User: My target is a thioredoxin family protein from Bacteroidota. Where does my minibinder sit on it?
Target: MKIAKGYKNDKMEFKPLENTSQLEKIGEATGTNIIFKHNTTCPISKSVKQKLEQEGDLLPPNTPVFILDLLSHRDISNEVAERFDVPHQSPQLLLIKDGKSIYDEALYDISAKGVADALETSR
Starting binder: GKEEIKEKVKQIIDIVNKNKGRKLKKEDIEEILKLIEEAKKEGLEAVEGELEELYNLVKRKGHDLRAQFAIMWKANRILKILDKQ

Predicted complex (target, then binder):
Amino acid sequence: MKIAKGYKNDKMEFKPLENTSQLEKIGEATGTNIIFKHNTTCPISKSVKQKLEQEGDLLPPNTPVFILDLLSHRDISNEVAERFDVPHQSPQLLLIKDGKSIYDEALYDISAKGVADALETSR
Amino acid sequence: GKEEIKEKVKQIIDIVNKNKGRKLKKEDIEEILKLIEEAKKEGLEAVEGELEELYNLVKRKGHDLRAQFAIMWKANRILKILDKQ
Repeated sequence: MKIAKGYKNDKMEFKPLENTSQLEKIGEATGTNIIFKHNTTCPISKSVKQKLEQEGDLLPPNTPVFILDLLSHRDISNEVAERFDVPHQSPQLLLIKDGKSIYDEALYDISAKGVADALETSR
Repeated sequence: GKEEIKEKVKQIIDIVNKNKGRKLKKEDIEEILKLIEEAKKEGLEAVEGELEELYNLVKRKGHDLRAQFAIMWKANRILKILDKQ
């Protein structure tokens, strides 16, 4: 068996959030989802994305992390803000549980620990 | 128009620079928010999203010293976009 692949593949993967159908599923889902709004040209957003990638093992298990490219999908970003009643920021992370935002954070305060703490408090 | 927005954004930069190394006072945050609102009233689509981001940043994080770098970055980005108009 290939031990090296499973052994070294602990970095977090982002799922692209590219259409409204995905957002509808997030809004209707039972369980938790993370939406990370990312601006690929912004050094603050790049630094935060790297931090989240490195902290992936601190994130809740079985919680998909969607990445929203703000330059390509402004319409979806507007819908996220409206649907979850969270004013847009860049970068921004939202923790969605059972279709509702239970935690959001922006800029340098975004962290995997913040998500984990928020989920624990929500139980 | 374009020139009115540039004037407002430069004033925001001046306020932040005058407070370099110190947290923005409540009065400074309120003035910055007012300048952004005035800039948004010009209705220039090229910077509408960026002005919205700057407004929300200042409103939520303007009291945080670390946010000053982000405010300056986004303000200068708006000026860069306007120079291309």

Advisor: Binder helices 3 and 4 and their connecting loop cover target residues T41 to I44, H88 to S90 and D104 to D109. All structures and binding effects here are computed, and none has been tested experimentally.

User: The first step on the binder is D28->E/D64->E. What happens?

Advisor: It scores above the start and becomes the baseline. E64 remains near the target's like-charged D109 but gains a hydrogen bond to its Y108. Binder R66 and A67 also engage that tyrosine, while L57 loosens from target L107. Position 28 makes no lasting contact, though neither swap is tested alone.

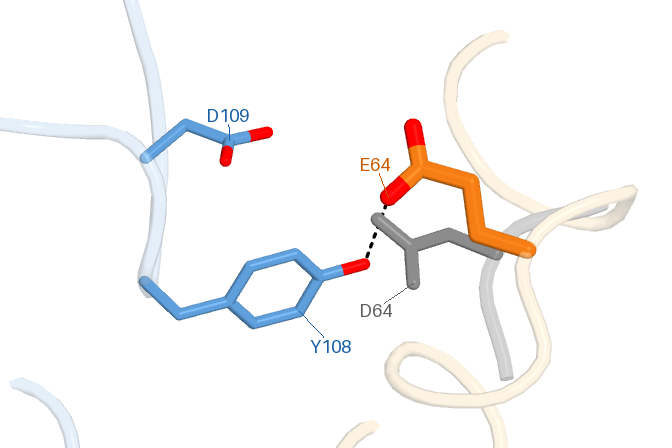
D64->E near target Y108 and D109, with the old side chain gray, the new orange and target residues blue. Only one of the repeated predictions is pictured each time, with dashes for its possible hydrogen bonds; a bond that most other predictions lack is treated as absent in the text.

User: What about L57->S/K74->H?

Advisor: The pair scores far below the baseline, with no reliable placement. L57 only grazes the target, whereas binder K74 hydrogen-bonds to target Q89 and the S90 backbone. Histidine may be too short for that, but either swap could be responsible.

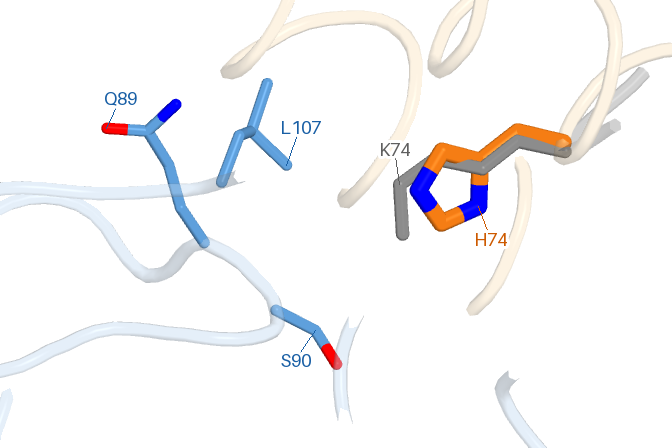
K74->H with target Q89, S90 and L107.

User: And E52->D/A70->L?

Advisor: This is expected to hurt badly, and the pose becomes uncertain. Binder E52 just brushes target H88, as A70 does target I44 and L107. Leucine might crowd that space, but such faint contacts settle little.

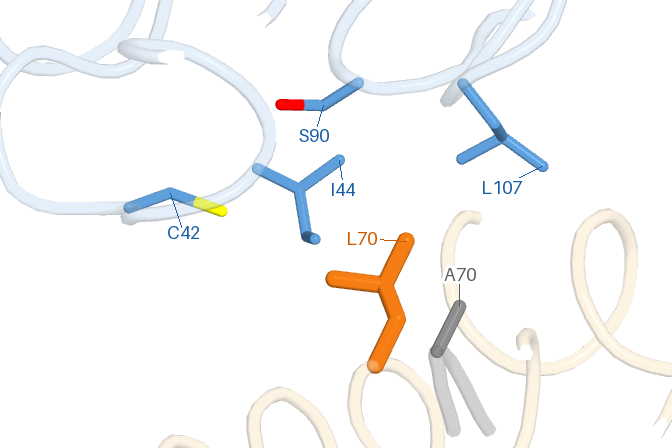
A70->L with target C42, I44, S90 and L107.

User: How does R60->M fare?

Advisor: Far below the baseline. Arginine forms a salt bridge with target D104 and hydrogen-bonds to its backbone, and uncharged methionine does neither. Binder L57 regains target L107, apparently too little compensation.

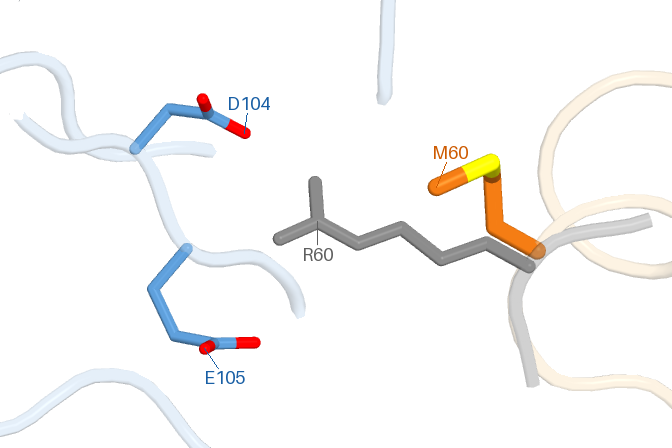
R60->M with target D104 and E105.

User: What does E53->K do?

Advisor: It scores much lower, leaving no dependable pose. The glutamate hydrogen-bonds to target H88 and lies against it and S90, while its backbone bonds to target Q89. Lysine reverses the charge and cannot accept a side-chain hydrogen bond, which probably matters here.

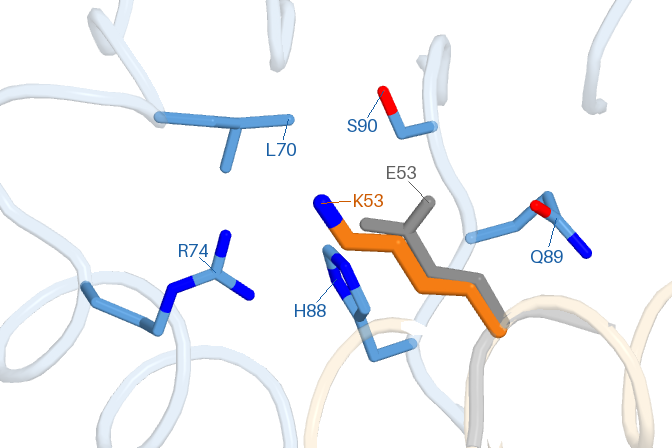
E53->K overlaid on the earlier pose, with target L70, R74, H88, Q89 and S90.

User: Next is K74->R.

Advisor: It is expected to hurt greatly, and the binder cannot be placed confidently. Arginine keeps the charge, but its broad, flat tip may not fit where lysine's compact amine meets target Q89 and the S90 backbone.

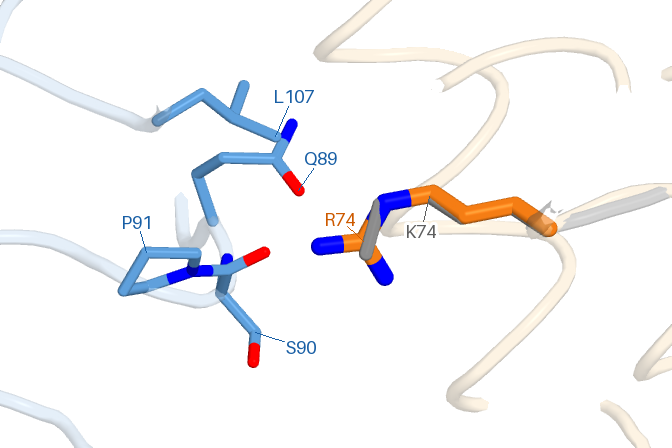
K74->R overlaid on the earlier pose, with target Q89, S90, P91 and L107.

User: And E64->Y?

Advisor: That falls far below the baseline, without a trustworthy pose. It removes a negative charge near target D109, but also the glutamate that bonds to target Y108. The large ring may be hard to accommodate in this loop.

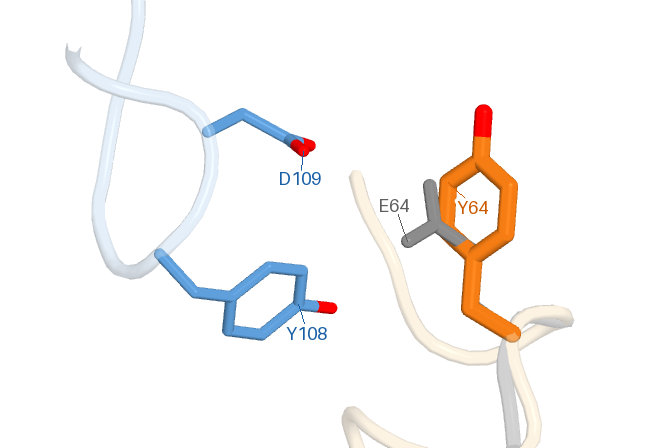
E64->Y overlaid on the earlier pose, with target Y108 and D109.

User: What comes of G49->F?

Advisor: It is expected to help, and the baseline now includes it. Glycine scarcely reaches target R74, while phenylalanine rests against target R74, S77 and H88. The ring plausibly covers unused surface, and replacing glycine may also steady helix 3.

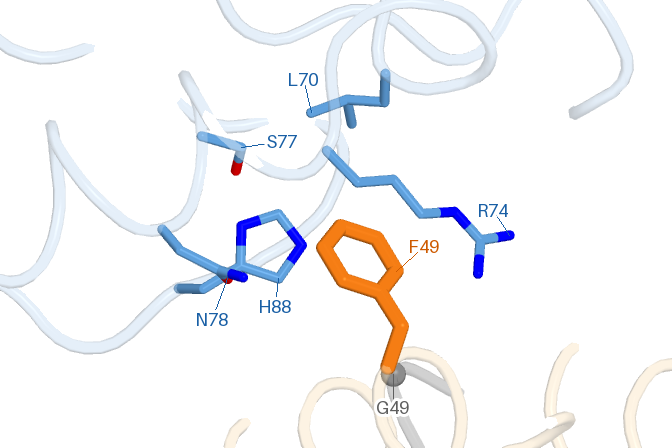
G49->F with target L70, R74, S77, N78 and H88.

User: How about E53->H/K61->R?

Advisor: Together they score well below the baseline, and the placement is unreliable. Besides losing the glutamate at target H88, the binder alters K61, which forms salt bridges with target E105 and D109 and leans on A106 and L107. Arginine could keep those bridges in principle, but its own effect is unresolved.

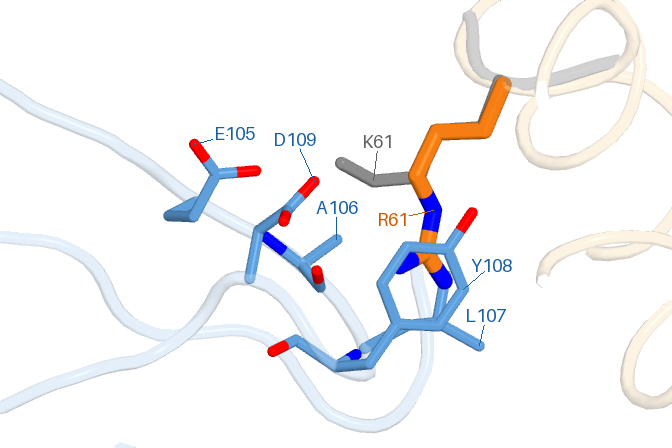
K61->R overlaid on the earlier pose, with target E105, A106, L107, Y108 and D109.

User: Then E64->P/F69->W?

Advisor: A large drop below the baseline follows. Tryptophan still meets target I44, as phenylalanine does, but proline loses the bond to target Y108. The salt bridges from binder R60 to target D104 and from binder K61 to target E105 also vanish. Either a stiffer loop or a bigger ring could shift the binder.

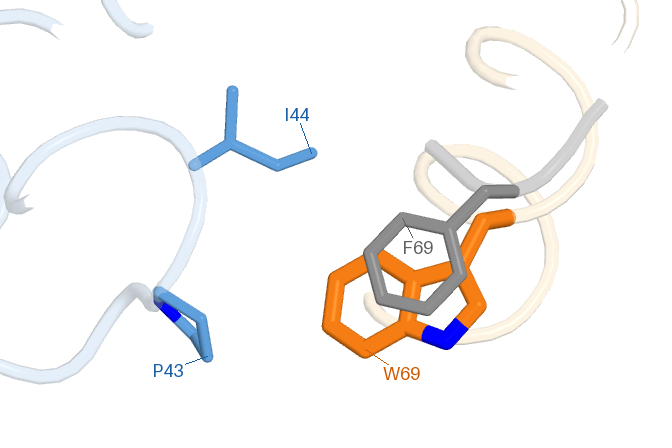
F69->W with target P43 and I44.

User: What about E50->F/E53->A?

Advisor: These are expected to hurt severely, and no convincing pose emerges. Binder E50 forms a salt bridge with target R74, and E53 hydrogen-bonds to target H88. Neither nonpolar replacement can supply those interactions.

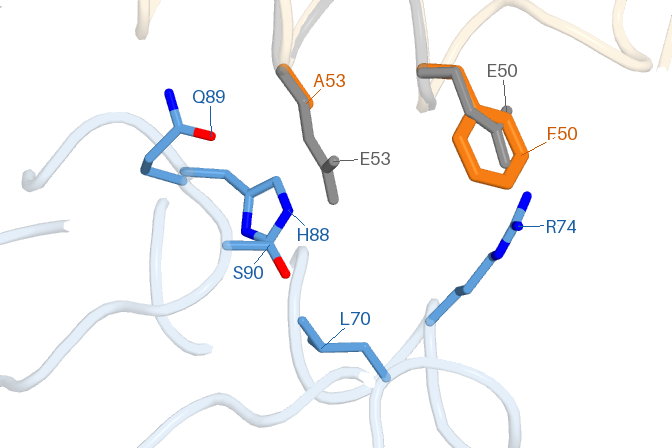
E50->F/E53->A overlaid on the earlier pose, with target L70, R74, H88, Q89 and S90.

User: And E53->S alone?

Advisor: It scores far lower. Serine only skims target H88 and S90, and the hydrogen bonds are gone. Being polar seems insufficient without glutamate's reach or charge.

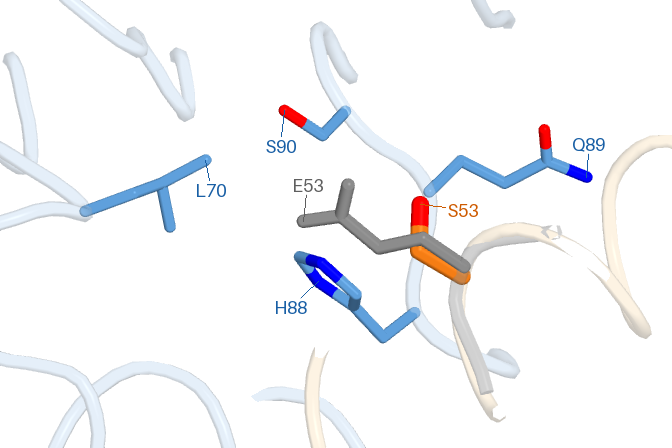
E53->S with target L70, H88, Q89 and S90.

User: How does E53->I/N56->T do?

Advisor: It lands far below the baseline. Isoleucine sits against target S90 and threonine against target Q89, but the old hydrogen bonds to target H88's side chain and backbone disappear. So does binder E50's salt bridge. The new packing, including binder W73 on target T41, appears a poor trade.

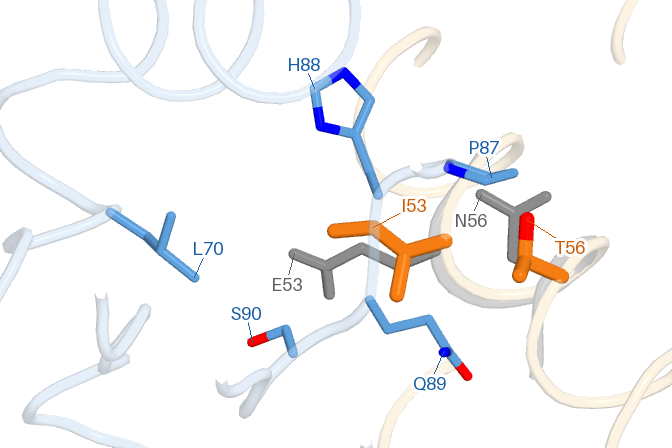
E53->I/N56->T with target L70, P87, H88, Q89 and S90.

User: What happens with F49->H/E50->Y?

Advisor: The pair is expected to hurt a great deal, and the pose is doubtful. Both positions face target R74. Histidine makes the ring there smaller and more polar, while tyrosine removes the acidic partner, so either could contribute.

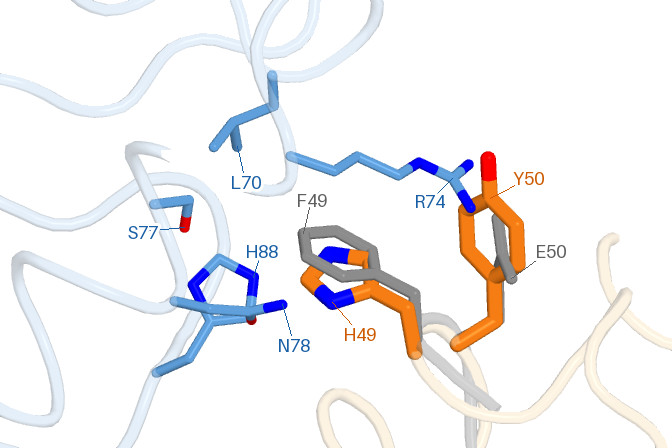
F49->H/E50->Y overlaid on the earlier pose, with target L70, R74, S77, N78 and H88.

User: And E64->H?

Advisor: It scores about level with the baseline, which stays as it is. Both binder 64 and the A67 backbone lose their hydrogen bonds to target Y108, perhaps offset by less repulsion from target D109. Losing glutamate's bond therefore seems insufficient to explain the tyrosine result.

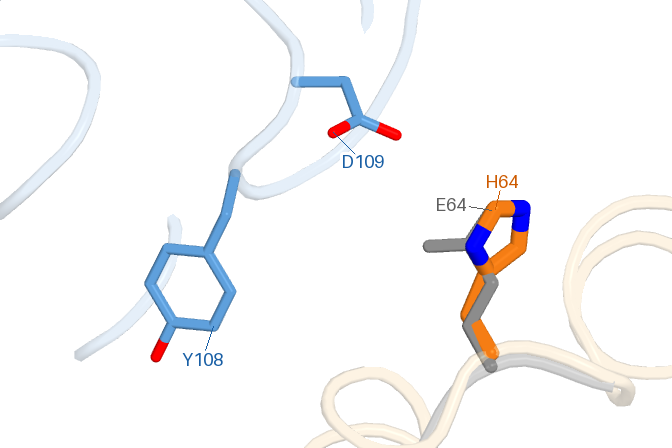
E64->H with target Y108 and D109.

User: What does E31->K/A67->V give?

Advisor: It scores above the baseline and replaces it. Position 31 has no stable target contact either way, and valine holds target Y108 more loosely than alanine. Binder E53 gains packing with target S90, and binder W73 with target T41, while K61 leaves target L107 and E64 loses its hydrogen bond. These mixed changes do not clearly explain the gain.

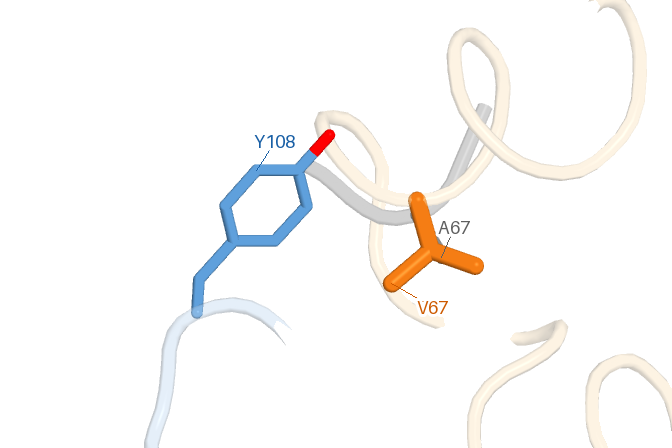
A67->V with target Y108.

User: Now E50->K/F69->V?

Advisor: That is expected to hurt heavily, with no reliable placement. Lysine puts a positive charge where glutamate pairs with target R74, and valine offers target I44 less surface than phenylalanine. Repulsion is plausible, though not isolated.

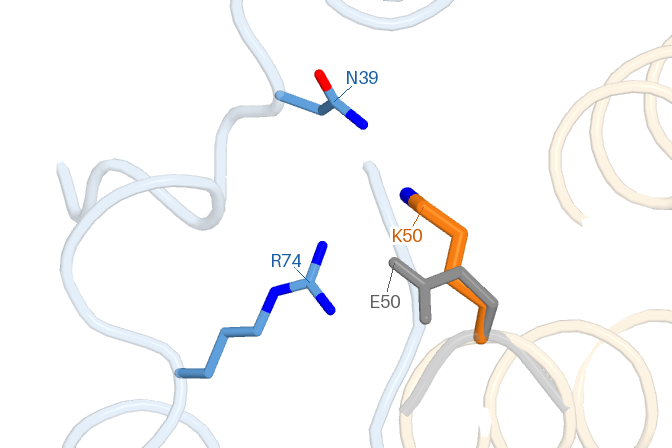
E50->K overlaid on the earlier pose, with target N39 and R74.

User: And E50->D/F69->M?

Advisor: The predicted result is essentially unchanged, so the baseline stands. Aspartate preserves the salt bridge with target R74. Methionine loses target I44 and binder W73 leaves target T41, suggesting some tolerance at this edge.

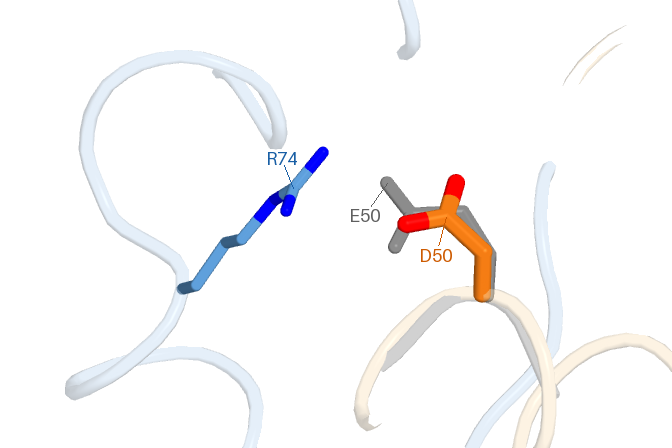
E50->D with target R74.

User: Which design is best overall, and what does this target want?

Advisor: The best carries D28->E/E31->K/G49->F/D64->E/A67->V. It scores far above the start, with a confidently predicted interface.
Final binder: GKEEIKEKVKQIIDIVNKNKGRKLKKEEIEKILKLIEEAKKEGLEAVEFELEELYNLVKRKGHELRVQFAIMWKANRILKILDKQ

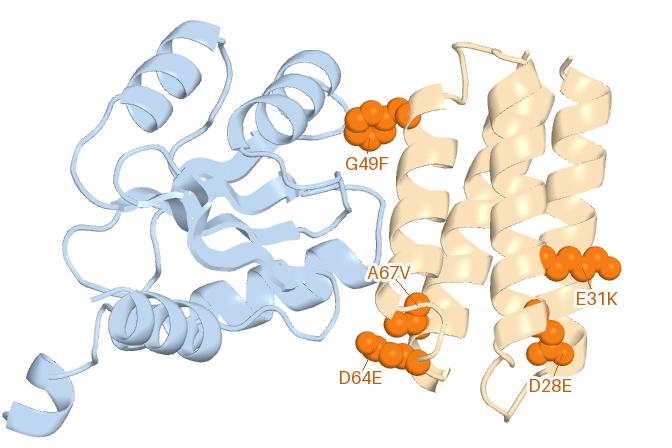
The final complex, with the target pale blue, the binder pale orange and changed side chains as orange spheres.

The predictions favor a binder with phenylalanine at 49 against target R74, S77 and H88, and an acid at 50 to pair with that arginine. They favor glutamate at binder 53 for target H88, arginine at 60 for target D104, and lysine at 74 for the target's S90 backbone.

The best design also keeps N56 at the target's H88 backbone, K61 and R66 at the acidic target E105 and D109, and F69 and W73 along target T41 to I44, although none of these is tested alone.

The swaps to avoid, by these predictions, are replacing binder E53, removing the charge at 60, and putting arginine at 74 or tyrosine at 64. Losing the acid at 50 also looks risky, though that evidence comes only from paired swaps.